Engineer: The target is a DUF7606 domain-containing protein from Gammaproteobacteria.

Target sequence: MDESTVVRKAVNYNCGHGQRLKVTYGFNKQGLPTYAQAYLSGKTRFMPINLYLSDMVGTTFGDDNNFSLHTAGITSKKYRADIQVQSPSSEIIYKSCSAR

Starting antibody Fv, numbered sequentially along each chain: VH: EVQLQQSGTVLARPGTSVKMSCKASGYNFLMSRIHWVKQRPGQGLEWIGSINPYKGRANYKQKFKGKAKLTAVTSASTAYMEVNSLTNEDSAVYYCTRVDLEELKAYWGQGTLVTVSA VL: DIQMTQTTSSLSASLGDRVTIGCRASQDNFIPVNWYQQKPDGAVRLLIYYDDELASGVPSRFSGSGSGTHFSLTISNLEQEDIGTYFCHQSRIYGWTFGSGTKLEIK

Folding the sequences together gives this model.
Amino acid sequence: MDESTVVRKAVNYNCGHGQRLKVTYGFNKQGLPTYAQAYLSGKTRFMPINLYLSDMVGTTFGDDNNFSLHTAGITSKKYRADIQVQSPSSEIIYKSCSAR
Amino acid sequence: EVQLQQSGTVLARPGTSVKMSCKASGYNFLMSRIHWVKQRPGQGLEWIGSINPYKGRANYKQKFKGKAKLTAVTSASTAYMEVNSLTNEDSAVYYCTRVDLEELKAYWGQGTLVTVSA
Amino acid sequence: DIQMTQTTSSLSASLGDRVTIGCRASQDNFIPVNWYQQKPDGAVRLLIYYDDELASGVPSRFSGSGSGTHFSLTISNLEQEDIGTYFCHQSRIYGWTFGSGTKLEIK
């Protein structure tokens, strides 16, 4: 799944409604993202890169049937862009998240 | 082989609506978002919104909320944009576009010219 | 709310020149800058993504650079086919933002 991951980066976010979130991102040796991991709804959730929903200008981790995290096209050099997190029912559960 | 084929030129009267199409071929239509971009004559590119065909969920730039409606019909591999209450400000070329992470490339439709005149 | 500014609206250069087009973000939001080319006939293609990565099929005479709030697109050895308008671009989860564009002409 993430066998290509060689480095991890953690980011702390301030989100809307006074919420806070920490996300750990995995990156391969080319600096491309492989997964995101965060504590969501009582459990640590592992969200692998979604090649179907990602493009060069926007990255999605997870999928529409699980938790998903959405952001800009991030790399191991530039990974602190704003994010949004959706529940498995596609409800936005963390929004307006800016890196601290 | 990936193509986004857009519907033809529209001549419309003020106060009416137009619905234009963007037919995708050469890839799985559910695999990525379709973005819509407006360009008035002699002007730059302005993002309208995007749609995720899998769930039919659309996101809009604030000024286009209620003005534009994005839909998708998965059985026809076609995205649609409807623009309502047309005014001269809506006269523009409208593009659909998709960015492909696997091929590291963007695909743009040829554009749909909409002209609004009395 | 992020604004992207291309202060040069048009630029005239000679074949073979090295041309640099600038783009400034109103603040550093840690989002990569992408560059699009629009040909005179209206056709648009992606040139650069992630600040400095070449999109598929784009000639190596194109390059991107910059960080923070200041970004640039460079065309080395300008060719006739490079005529067009160049837009910088960022993609946020709330939507895309394009710069105002820089029109490149051959004199």

Analyst: All structures and binding outcomes here are computational predictions, and none has been measured.

Engineer: Light-chain Y49, in the framework, rests against target M56. Say we make Y49->L. Gain, loss, or no real change in binding?

Analyst: Probably a loss, though the prediction leaves some doubt. The design has no reliable pose, so I can only suggest that methionine prefers an aromatic face to the smaller leucine. The starting design remains the baseline.

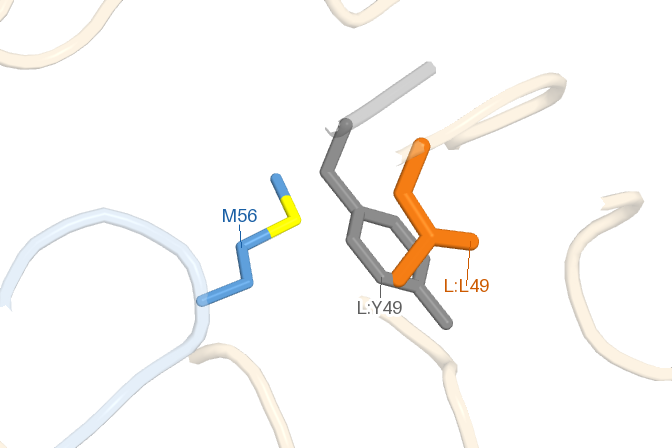
Light-chain Y49->L beside target M56, with the old side chain gray, the new one orange and target residues blue. The close-ups each come from a single predicted structure, whose polar contacts are dashed; a bond that most other predictions lack is treated as absent in the text.

Engineer: Light-chain F30, in CDR-L1, lies against target R80. I'm worried F30->L might wreck binding. Should I be?

Analyst: Yes, binding is predicted to worsen, and we keep F30. Leucine's contacts are uncertain, but an aromatic ring can stack against arginine in a way leucine cannot, which may be what is lost.

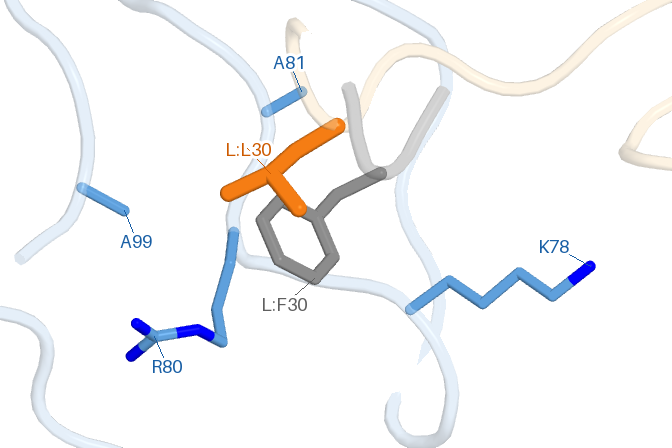
Light-chain F30->L with target K78, R80 and A81.

Engineer: Light-chain Y94, in CDR-L3, hydrogen-bonds to the backbone of target S96. Should Y94->D bind worse than the baseline?

Analyst: No, it is expected to bind about the same, so the baseline stands. There is no dependable picture of the aspartate, but the tie suggests that tyrosine's hydrogen bond contributes little.

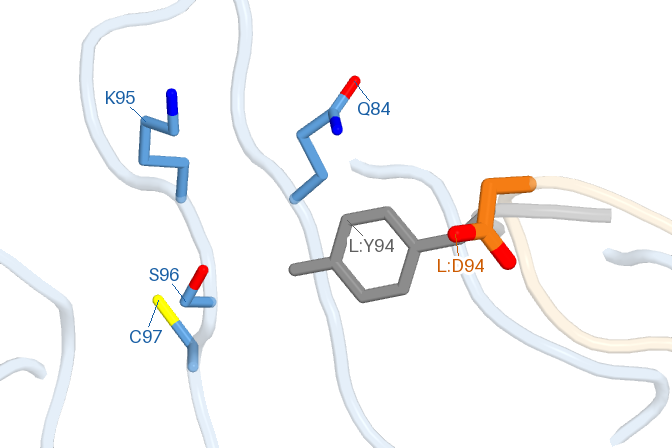
Light-chain Y94->D with target Q84, K95 and S96.

Engineer: Heavy-chain K55, in CDR-H2, leans on target D64 and hydrogen-bonds to its backbone and to target S90. With K55->N, gain, loss, or no real change?

Analyst: A predicted loss, so this design is dropped. Its pose is unresolved. Asparagine is shorter and uncharged, and in this setting it may fail to bridge those two target loops.

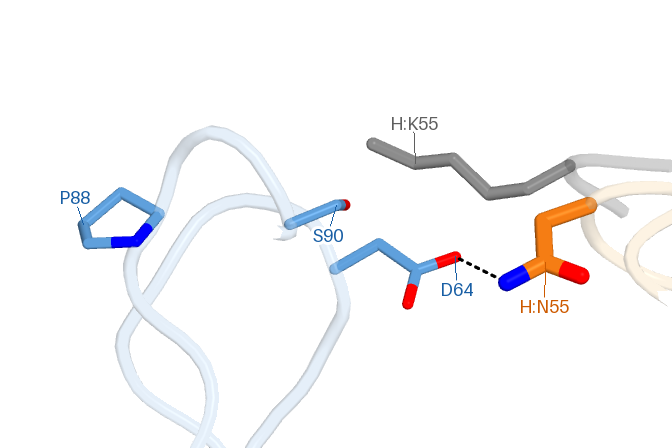
Heavy-chain K55->N with target D64, P88 and S90.

Engineer: Light-chain R92, in CDR-L3, forms a salt bridge with target D82. Should I worry about R92->Y?

Analyst: Yes, predicted binding falls, and the baseline holds. Tyrosine removes the charge and adds a rigid ring at once. Without a trustworthy pose, this design cannot tell us which matters.

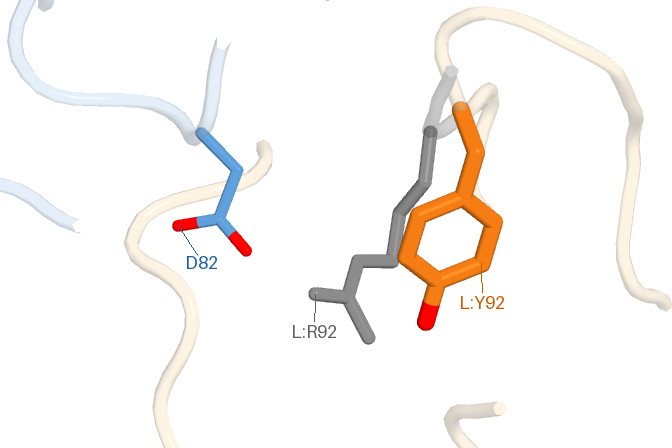
Light-chain R92->Y beside target D82.

Engineer: Heavy-chain L104, in CDR-H3, is another neighbor of target M56. Would L104->V bind worse than the baseline?

Analyst: Yes, worse in the prediction, so leucine stays. The new contacts are unclear. Valine is still hydrophobic but one carbon shorter, so it may not reach the methionine.

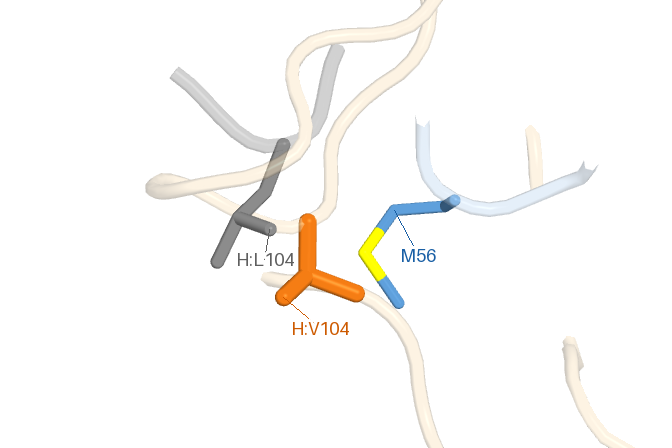
Heavy-chain L104->V beside target M56.

Engineer: Heavy-chain M31, in CDR-H1, touches target Y52, and light-chain H89, in CDR-L3, touches target V57. Say we combine heavy-chain M31->S with light-chain H89->I. Which way does binding go?

Analyst: It is predicted to drop, and neither edit is kept. Neither new side chain can be placed reliably. Serine offers less surface and isoleucine has a different shape from histidine, but either edit or both could be responsible.

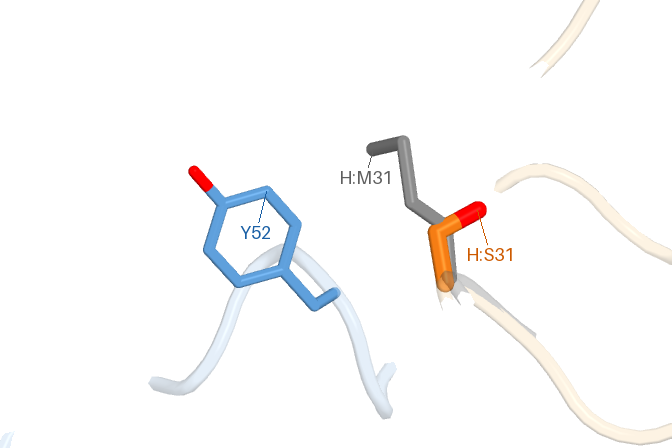
Heavy-chain M31->S beside target Y52, overlaid on the baseline pose.

Engineer: Light-chain P32, in CDR-L1, sits against target G73 and K78. I'm worried about P32->R. Should I be?

Analyst: Yes, computed binding weakens, so the baseline is unchanged. The pose is uncertain, but a positive charge would plausibly be unwelcome near target K77 and K78.

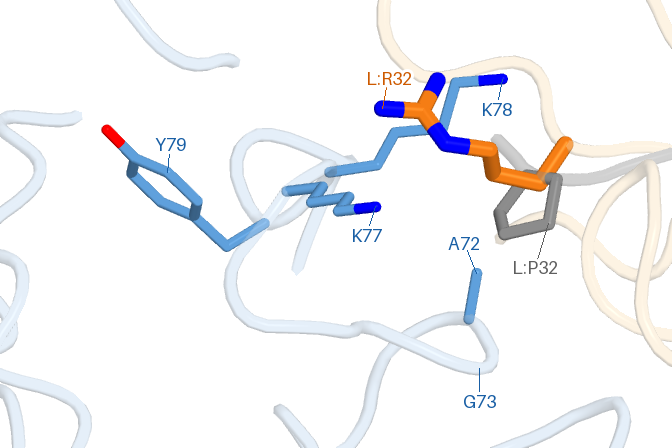
Light-chain P32->R with target G73, K77 and K78, overlaid on the baseline pose.

Engineer: Light-chain Y50, in CDR-L2, covers target M56, G73 and T75. Should Y50->T bind worse than the baseline?

Analyst: No, the prediction is about level, and we stay with tyrosine. Threonine touches target T75 and K78. Elsewhere, heavy-chain L30, M31 and N52 pick up target Y52, L51 and L53, respectively. Heavy-chain Y54 loses target D64, heavy-chain K55 loses target S90, and light-chain I31 loses target A72. These shifts may roughly cancel.

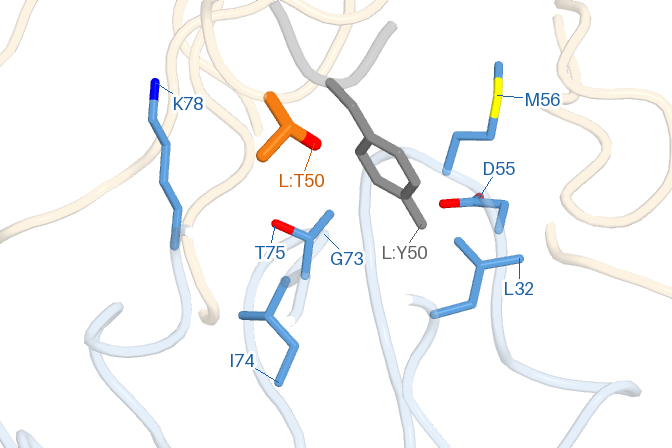
Light-chain Y50->T with target M56, G73, T75 and K78.

Engineer: Light-chain I31, in CDR-L1, contacts target A72. Say we make I31->G. Gain, loss, or no real change?

Analyst: A computed loss, and the edit is discarded. No clear pose emerges. Glycine removes the side chain entirely and frees the backbone, which might leave the loop too floppy.

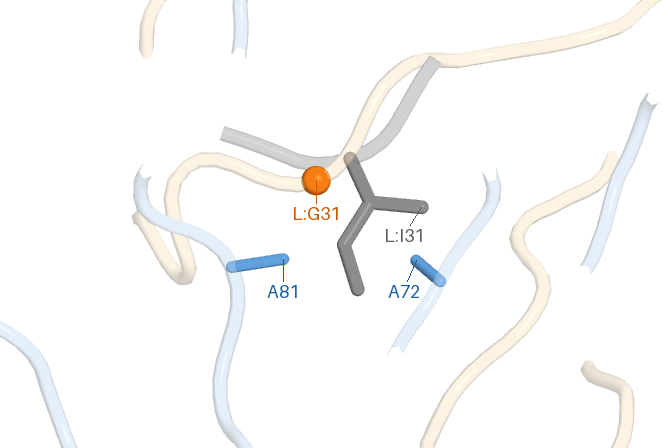
Light-chain I31->G with target A72 and A81.

Engineer: Heavy-chain L101, in CDR-H3, lies across target S54, D55 and M56, while light-chain H89 meets target V57. Should I worry about heavy-chain L101->Y together with light-chain H89->R?

Analyst: Yes, binding is expected to suffer, so both are left out. With no settled pose, crowding by the larger side chains or a charge beside hydrophobic target V57 are only possibilities. The pair cannot separate them.

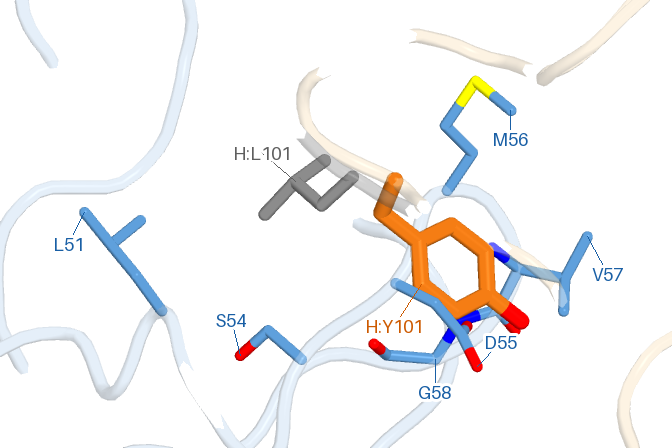
Heavy-chain L101->Y with target S54, D55, M56 and V57, overlaid on the baseline pose.

Engineer: Back to light-chain F30, against target R80. Would F30->I bind worse than the baseline?

Analyst: Yes, it is modelled as worse, and phenylalanine stays. The contacts are again unresolved, but leucine and isoleucine both falling short suggests that the ring matters beyond being hydrophobic.

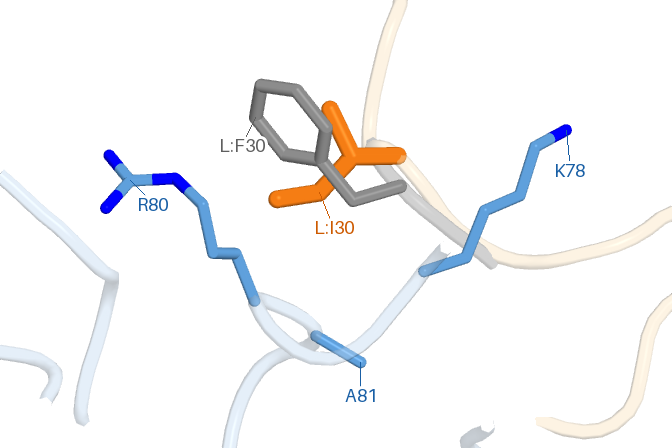
Light-chain F30->I with target K78, R80 and A81.

Engineer: Light-chain Y50 touches target M56, G73 and T75, and light-chain I93, in CDR-L3, touches target H70, I83 and Q84. With Y50->E and I93->D together, gain, loss, or no real change?

Analyst: A predicted loss, so we keep neither. The geometry is uncertain, but both edits put acids at partly hydrophobic contacts, where shedding water could be costly. Threonine's tolerance at light-chain 50 doesn't tell us how glutamate alone would fare.

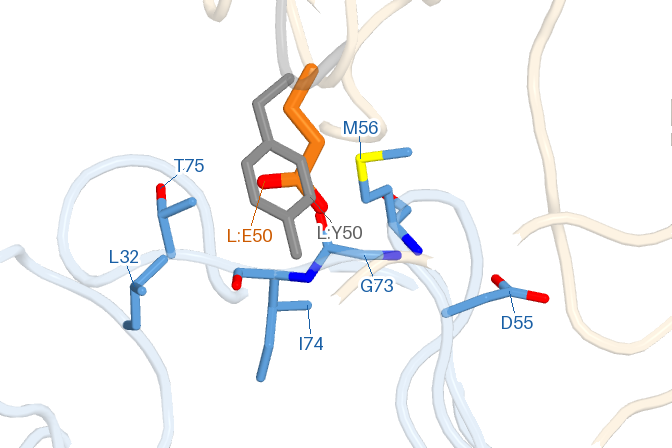
Light-chain Y50->E with target M56, G73 and T75, overlaid on the baseline pose.

Engineer: Light-chain R92 has that salt bridge to target D82. I'm worried R92->G might wreck binding. Should I be?

Analyst: No, predicted binding improves greatly, and this becomes the baseline. Glycine only grazes target A72. Light-chain F30 gains target A81 and light-chain I93 gains target D82, while light-chain Y94 loses its hydrogen bond to the target S96 backbone. The salt bridge appears dispensable. Since tyrosine does worse here, I infer that less bulk or a freer backbone lets the loop settle.

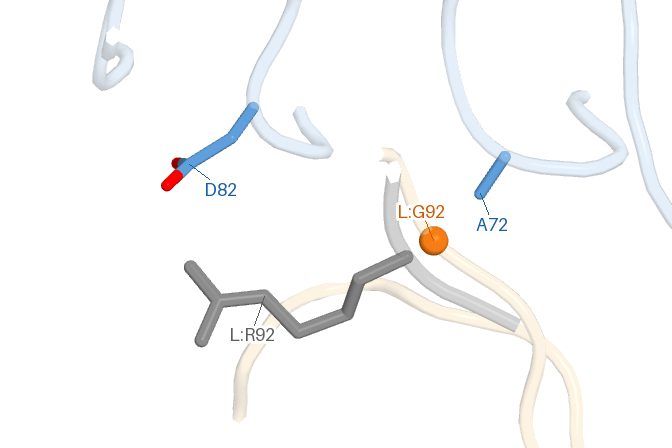
Light-chain R92->G with target A72 and D82.

Engineer: Heavy-chain M31 touches target Y52, and light-chain I31 touches target A72. Would heavy-chain M31->I plus light-chain I31->N bind worse than the new baseline?

Analyst: Yes, far worse by prediction, and both are dropped. There is no credible pose to explain it. A branched side chain may fit target Y52 poorly, or a polar one may not suit target A72, but neither edit is isolated.

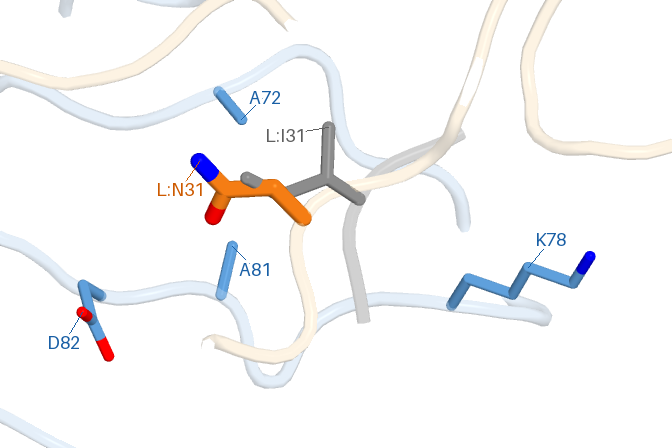
Light-chain I31->N with target A72, K78, A81 and D82.

Engineer: In this baseline, heavy-chain K55 rests on target D64 and hydrogen-bonds to its backbone, and light-chain I31 still meets target A72. Say we pair heavy-chain K55->N with light-chain I31->A. Gain, loss, or no real change?

Analyst: A large predicted gain, and both edits join the baseline. Heavy-chain N55 just brushes target D64, while the backbone of light-chain A31 hydrogen-bonds to target K78. Light-chain N34 gains target V57 and light-chain I93 gains target S96. Light-chain F30, P32 and L46 lose target A81, K78 and M56, respectively.

Alanine may let the loop approach without glycine's floppiness. Still, heavy-chain K55->N alone is unfavorable in the starting design, and the background now includes light-chain G92, so neither edit can take the credit.

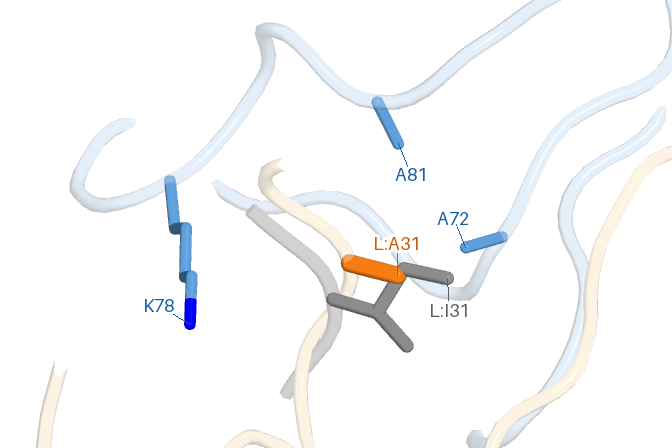
Light-chain I31->A with target A72, K78 and A81.

Engineer: Heavy-chain R33, in CDR-H1, lies against target L53. Is R33->L a cause for worry?

Analyst: Yes, binding is predicted to fall sharply, so arginine stays. Leucine still touches target L53, so that contact doesn't explain the drop. Arginine's charge or hydrogen-bonding ability may matter more than a hydrophobic match.

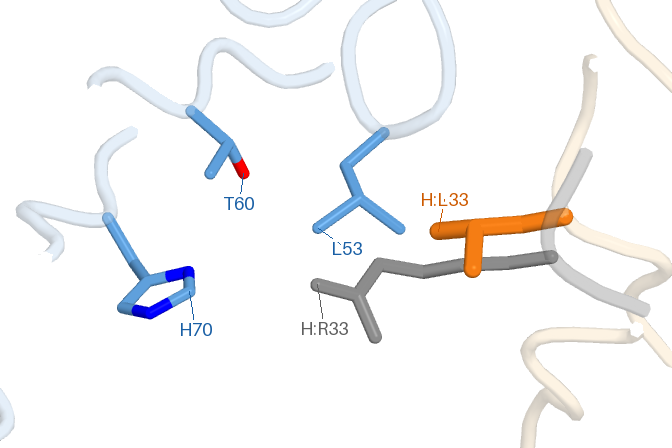
Heavy-chain R33->L with target L53, T60 and H70.

Engineer: Light-chain P32 now touches only target G73. Should P32->F bind worse than the baseline?

Analyst: No, it is predicted to bind far better and becomes the baseline. Phenylalanine spreads over target G73, I74, T75 and K78. Heavy-chain L30 and M31 gain target Y52 and L51, respectively, and heavy-chain R33 hydrogen-bonds to the target L53 backbone. Light-chain N34 loses target V57, and light-chain Y50 loses target L32 and G73.

A broad, neutral ring likely covers this loop better than proline, without the charge that arginine brings in the earlier background.

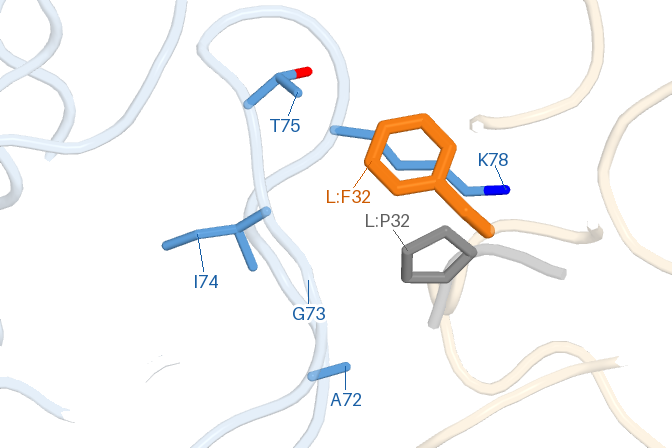
Light-chain P32->F with target G73, I74, T75 and K78.

Engineer: Which design is best overall?

Analyst: This one, with heavy-chain K55->N and light-chain I31->A, P32->F and R92->G. It is predicted to bind far better than the start, with a confidently modelled interface.

Final sequence: VH: EVQLQQSGTVLARPGTSVKMSCKASGYNFLMSRIHWVKQRPGQGLEWIGSINPYNGRANYKQKFKGKAKLTAVTSASTAYMEVNSLTNEDSAVYYCTRVDLEELKAYWGQGTLVTVSA VL: DIQMTQTTSSLSASLGDRVTIGCRASQDNFAFVNWYQQKPDGAVRLLIYYDDELASGVPSRFSGSGSGTHFSLTISNLEQEDIGTYFCHQSGIYGWTFGSGTKLEIK

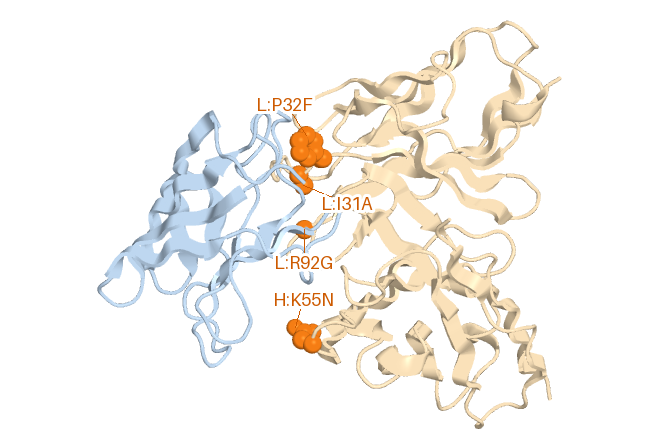
The whole final complex, with the target pale blue, the binder pale orange and side chains that differ from the start as orange spheres.

Engineer: So what does this target want from a binder?

Analyst: The predictions favor enclosing the loop at target M56 and V57 in mostly hydrophobic and aromatic side chains. Heavy-chain V99, L101 and L104 and light-chain L46, Y49 and Y50 surround the methionine, while light-chain H89, S91 and W96 meet the valine. Leucine is preferred to valine at heavy-chain 104, and tyrosine probably to leucine at light-chain 49.

Next door, they favor arginine at heavy-chain 33. In the final model it forms a salt bridge with target D55 and hydrogen-bonds to the backbones of target L53 and G58, which may explain why leucine is a poor substitute.

In CDR-L1, they favor aromatic rings at light-chain 30 and 32, facing target R80 and the stretch from G73 to K78, where light-chain D51 adds a salt bridge. In CDR-L3, glycine at light-chain 92 beats both arginine and tyrosine. Light-chain A31 and heavy-chain N55, which ends up hydrogen-bonded to target D64, are supported only as a pair. Light-chain 50 and 94 each tolerate a smaller replacement in the starting design.

The predictions argue against aliphatic replacements for light-chain F30, glycine at light-chain 31, arginine at light-chain 32, and acids at light-chain 50 and 93 together.